User: The target is an HNH nuclease domain-containing protein from Sporomusa, possibly just one domain of it, and the binder is a nanobody.

Target sequence: MIPKTPRIKNPKLIKQIRSIGYCEYCSSRFALQVHHIKTRGAGGNDTEDNLICLCYLCHGWAHDGLIRKEELREIVNKRGRDYNVD

Starting nanobody: QVQLVESGGGLVQAGGSLRLSCAASGRTSSIIGMGWFRQAPGKEREFVAAINRSGIITYYADSVKGRFTISRDNAKNTVYLQMNSLKPEDTAVYYCAASEIPFNLGSAEYVHYWGQGTQVTVSS

How does this design sit on the target?

Expert: Every structure and outcome here is a computer prediction, not a measurement. Numbering runs sequentially along each chain, without an antibody scheme.

The nanobody's Ile32, in CDR1, rests against the target's Cys26 and Trp61. In CDR2, Arg53 also meets Cys26, while Ile56 and Ile57 lie along the target helix bearing Glu71, Glu74, Ile75 and Lys78. In CDR3, Ile101 and Pro102 touch Trp61, and Pro102 also reaches Leu66 and Ile67. The binder's Tyr59 and Asn104 hydrogen-bond to Glu71.

User: What happens with threonine in place of Ser54 and aspartate in place of Asn104?

Expert: Predicted binding is reduced, and the mutant has no reliable pose. Ser54 only grazes the target's Tyr25, while Asn104 bonds to Glu71. Aspartate could repel that glutamate, but the edits come together, so neither can be singled out.

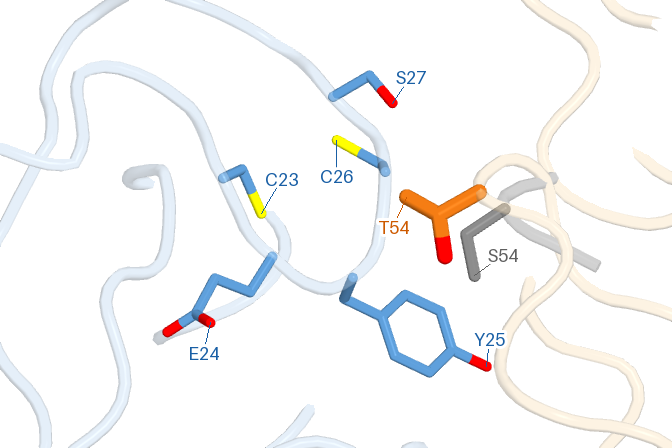
Threonine in place of Ser54 near the target's Glu24 and Tyr25, with the old side chain gray, the new one orange and target residues blue. In every panel, a dashed line is a polar contact in that particular model; the discussion ignores those that don't recur across predictions.

User: And tyrosine in place of Ser54, with methionine in place of Ile101?

Expert: The modelled interaction gets weaker, again without a dependable pose. A large ring might crowd the loop around the target's Tyr25, or flexible methionine might sit less well on Trp61 than isoleucine does.

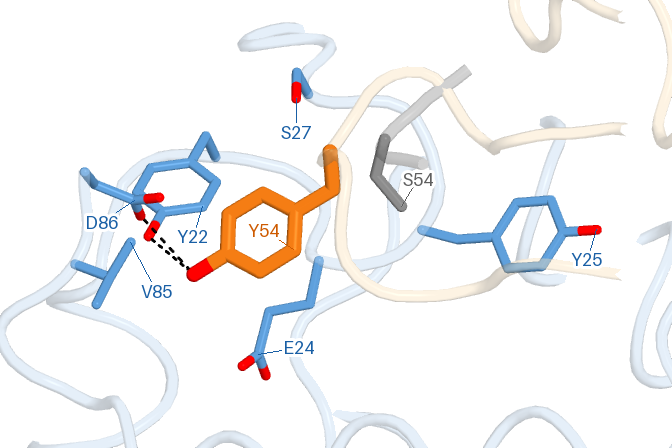
Tyrosine in place of Ser54, with the target's Glu24, Tyr25 and Ser27.

User: What about phenylalanine in place of Ile32?

Expert: This reduces predicted binding and leaves the pose uncertain. Isoleucine fits against the target's Cys26 and Trp61. Phenylalanine is also hydrophobic, so shape probably matters here as well as greasiness.

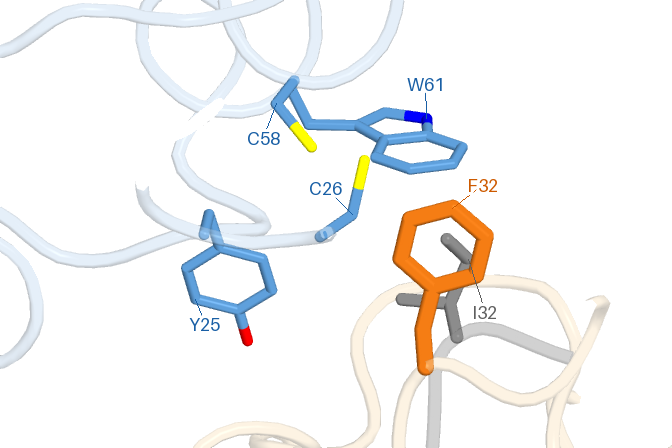
Phenylalanine in place of Ile32, with the target's Tyr25, Cys26 and Trp61.

User: How does arginine in place of Asn104 fare?

Expert: Predicted binding is essentially unchanged, so the starting design stays the current lead. The hydrogen bond to the target's Glu71 goes, and arginine leans on Leu66 instead. That bond seems replaceable.

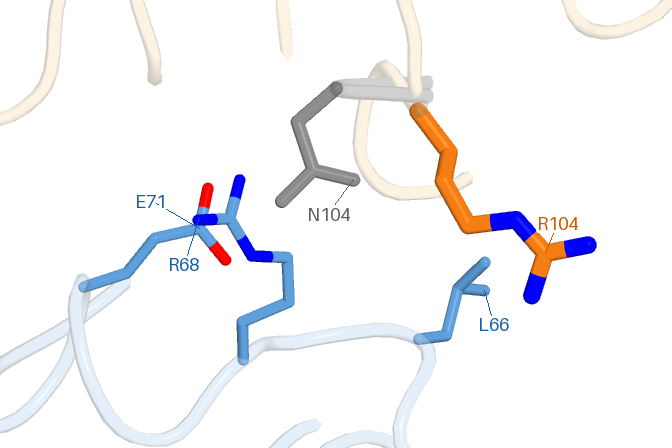
Arginine in place of Asn104, with the target's Leu66, Arg68 and Glu71.

User: What does glycine in place of Arg53 do?

Expert: The modelled interaction gets stronger, and this mutant becomes the current lead. Arginine lies against the target's Cys26, whereas glycine makes a backbone-to-backbone hydrogen bond with Tyr25. The neighbouring Ser54 now settles on Tyr25 and bonds to the main chain of both Glu24 and Tyr25. Removing the side chain seems to let the two loops come close enough to pair.

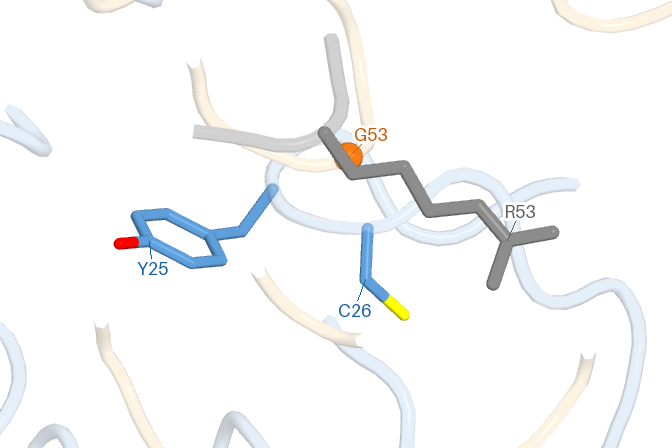
Glycine in place of Arg53, with the target's Tyr25 and Cys26.

User: On that background, what about asparagine in place of Ser54?

Expert: Predicted binding is reduced, so serine stays. Asparagine keeps the main-chain pairing and the bond to the target's Glu24, but lacks serine's additional bond to the Tyr25 backbone. New contacts with Glu24, and between the binder's Ile101 and Trp61, do not compensate. The short hydroxyl probably suits this close approach better.

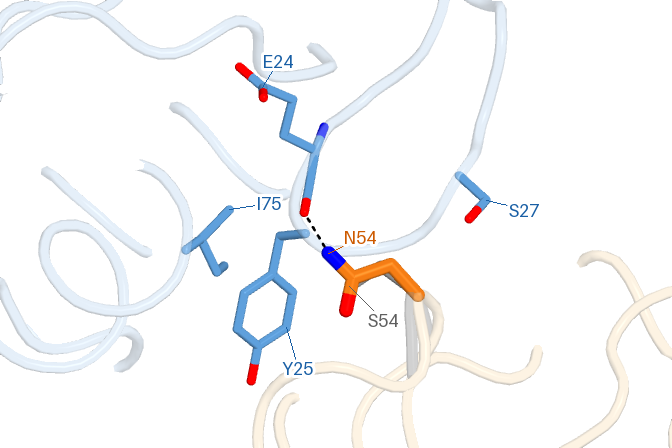
Asparagine in place of Ser54, with the target's Glu24, Tyr25 and Ser27.

User: And threonine in place of Ile32, with lysine in place of Ser54?

Expert: The modelled interaction gets much weaker, and no trustworthy pose emerges. In the current lead, Ile32 covers the target's Tyr25, Cys26 and Trp61, and Ser54 bonds to the nearby backbone. Threonine offers less hydrophobic surface and lysine is long and charged, so either could be responsible.

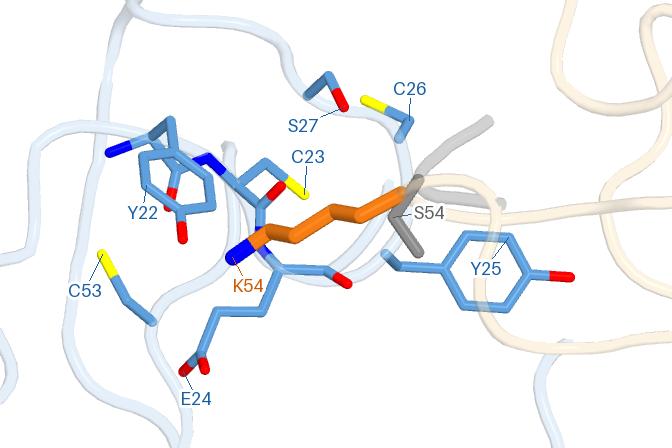
Lysine in place of Ser54, laid onto the earlier design's pose, near the target's Glu24, Tyr25 and Ser27.

User: What about leucine in place of Ile57, together with arginine in place of Asn104?

Expert: Predicted binding is improved, and both edits enter the current lead. Leucine keeps isoleucine's contacts with the target's Glu71, Glu74 and Ile75 and also reaches Tyr25, perhaps because it branches farther from the backbone. Asn104, which by now bonds to the main chain of Leu66, gives way to an arginine resting against that residue. Arginine alone was neutral earlier, which points toward leucine, though that was on a different background.

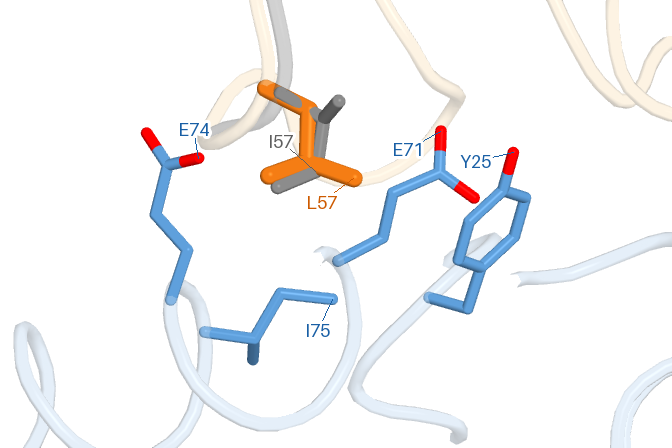
Leucine in place of Ile57, with the target's Tyr25, Glu71, Glu74 and Ile75.

User: How about glutamate in place of Tyr110, in CDR3?

Expert: Predicted binding stays about the same, and the edit is not kept. Neither residue makes lasting contact with the target. Elsewhere, the binder's Pro102 loses Tyr25 and Arg104 loses Leu66, at no evident cost.

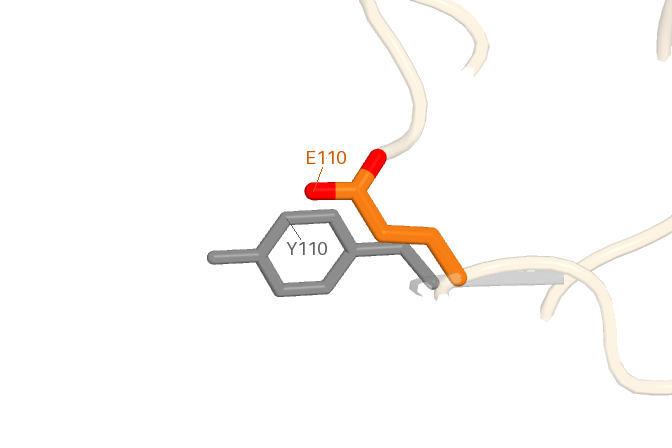
Glutamate in place of Tyr110, with no target residue close enough to draw.

User: What happens with glutamine in place of Leu57?

Expert: The modelled interaction gets far weaker, with no convincing pose. Leucine spans the target's Tyr25, Ile75 and the side chains of Glu71 and Glu74. Glutamine is similar in size but polar, which suggests that this spot needs a hydrophobic group despite the acids around it.

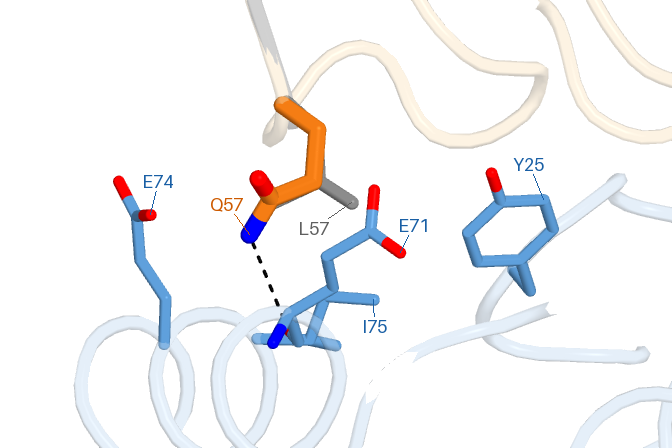
Glutamine in place of Leu57, with the target's Tyr25, Glu71, Glu74 and Ile75.

User: And threonine in place of Gly33, with leucine in place of Glu100?

Expert: Predicted binding is improved, making this mutant the current lead. The contacts do not explain it: position 33 in CDR1 has no steady partner before or after, and position 100 in CDR3 only brushes the target's Trp61 either way. An effect on loop shape is possible, but neither edit can be credited alone.

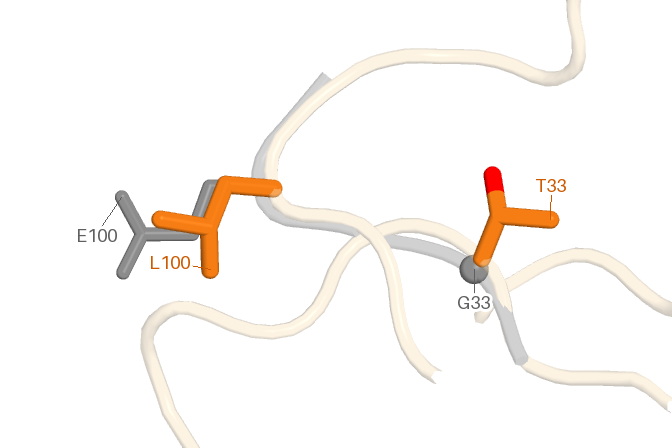
Leucine in place of Glu100 and threonine in place of Gly33, with no target residue close enough to draw.

User: What about lysine in place of Ile56 and tyrosine in place of Phe103?

Expert: Predicted binding is sharply reduced, and the pose becomes unreliable. Ile56 lies against the target's Ile75 and Lys78, with its backbone bonded to Lys78, so a lysine there could bring like charges together. Phe103 hardly meets Tyr25, but its added hydroxyl cannot be ruled out as a cause.

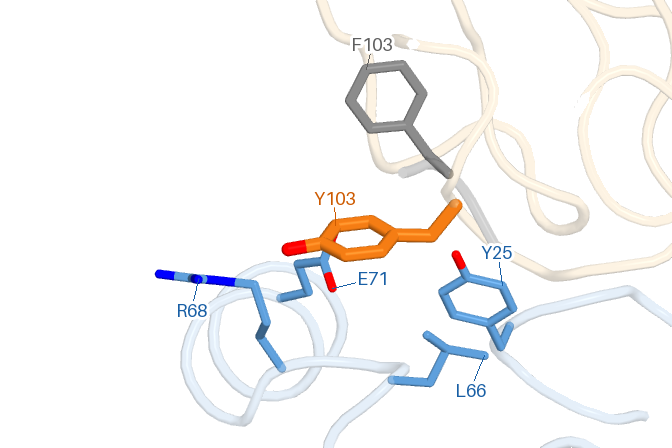
Tyrosine in place of Phe103, laid onto the earlier design's pose, near the target's Tyr25, Leu66 and Glu71.

User: How does valine in place of Leu57 fare with arginine in place of Pro102?

Expert: The modelled interaction gets much weaker, and the mutant cannot be placed with confidence. Valine may be too short to link the target's Tyr25 to the helix as leucine does. Proline nestles among Tyr25, Trp61, Leu66 and Ile67, a hydrophobic patch that may not accept a long, charged arginine.

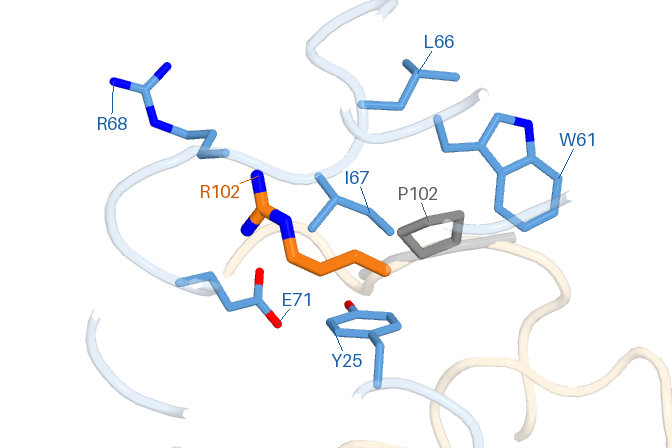
Arginine in place of Pro102, with the target's Tyr25, Trp61, Leu66 and Ile67.

User: And valine in place of Ile32, with serine in place of Gly53?

Expert: Predicted binding is greatly reduced. Valine holds on to the target's Cys26 and Trp61 but misses Tyr25. Serine touches Cys26 and lacks glycine's backbone bonds to Tyr25 and Ser27, and the binder's framework Asn74 loses its bond to Ser27 too. Even a small side chain at 53 may hold the loops apart, though valine could share the blame.

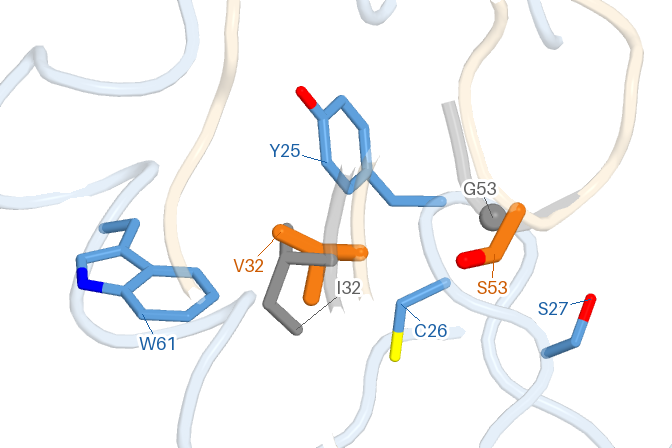
Valine in place of Ile32 and serine in place of Gly53, with the target's Tyr25, Cys26, Ser27 and Trp61.

User: What about methionine in place of Ile32 and phenylalanine in place of Asn52?

Expert: The modelled interaction gets far weaker, leaving no credible pose. Asn52, in CDR2, rests on the target's Tyr25 and bonds to its backbone, a bond that a phenyl ring cannot make. Methionine changes the shape presented to Tyr25, Cys26 and Trp61. Either or both may matter.

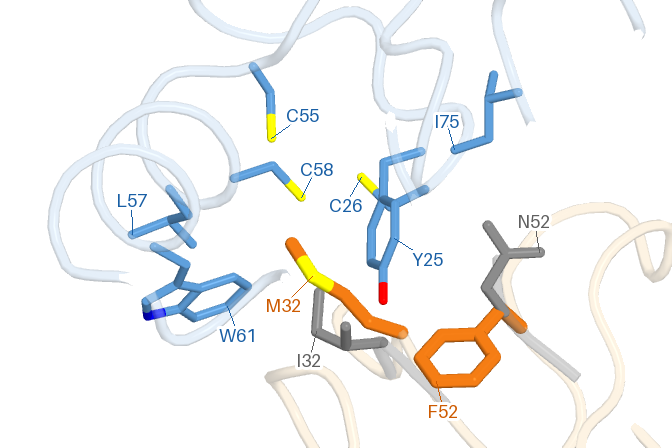
Methionine in place of Ile32 and phenylalanine in place of Asn52, with the target's Tyr25, Cys26 and Trp61.

User: What happens with arginine in place of Gly53 and isoleucine in place of Leu57?

Expert: Restoring these starting residues reduces predicted binding by a wide margin. Arginine touches the target's Cys26 and bonds to its backbone, but glycine's bonds to Tyr25 and Ser27 disappear. Isoleucine keeps the helix contacts without reaching Tyr25. The binder's Ile32 also loses Tyr25 and Cys26, and Ser54 loses Glu24, while Tyr59 gains contact with Glu71. The grip on the target's loop appears to loosen as a whole.

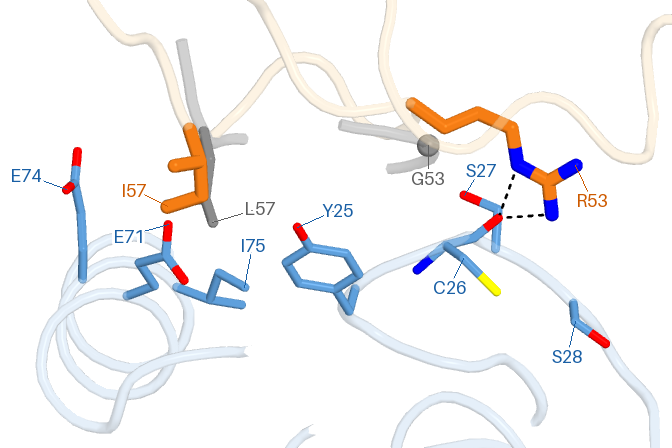
Isoleucine in place of Leu57 and arginine in place of Gly53, with the target's Tyr25, Cys26, Ser27, Glu71 and Ile75.

User: Which design comes out best overall?

Expert: The one carrying Thr33, Gly53, Leu57, Leu100 and Arg104. Its predicted binding is greatly improved over the start, although the modelled interface is only moderately certain.

Final nanobody: QVQLVESGGGLVQAGGSLRLSCAASGRTSSIITMGWFRQAPGKEREFVAAINGSGILTYYADSVKGRFTISRDNAKNTVYLQMNSLKPEDTAVYYCAASLIPFRLGSAEYVHYWGQGTQVTVSS

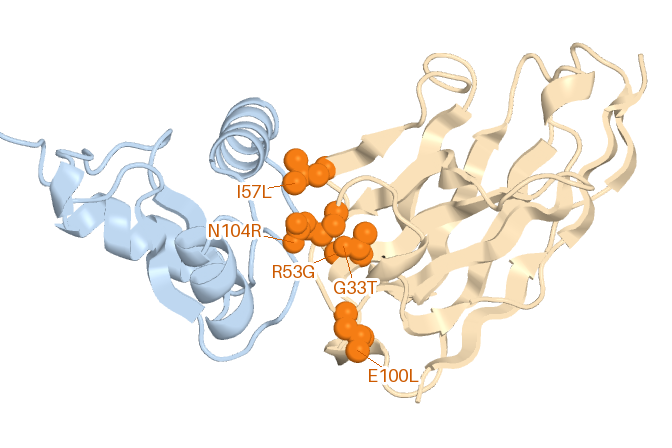
The final complex, with the target pale blue, the binder pale orange and the side chains that differ from the start as orange spheres.

User: So what does this target want from a binder?

Expert: The predictions favor a close approach to the target's loop from Glu24 to Ser27, centred on Tyr25. On the binder, that means glycine at 53 for backbone pairing, flanked by the small hydrogen-bonding Asn52 and Ser54, with framework Asn74 reaching Ser27.

Around this they favor well-fitted hydrophobic side chains: Ile32 against Cys26 and Trp61, Pro102 against Trp61, Leu66 and Ile67, Ile56 against Ile75 and Lys78, and Leu57 linking Tyr25 to the helix. Tyr59 supplies a hydrogen bond to Glu71. Position 104 accepts asparagine or arginine, 110 tolerates glutamate, and Thr33 and Leu100 help as a pair for unclear reasons.

The predictions disfavor a side chain at 53, anything larger than serine at 54, a polar residue at 57 and an aromatic ring at 32. Charged residues at 56 and 102 also look risky, though that evidence comes only from paired edits.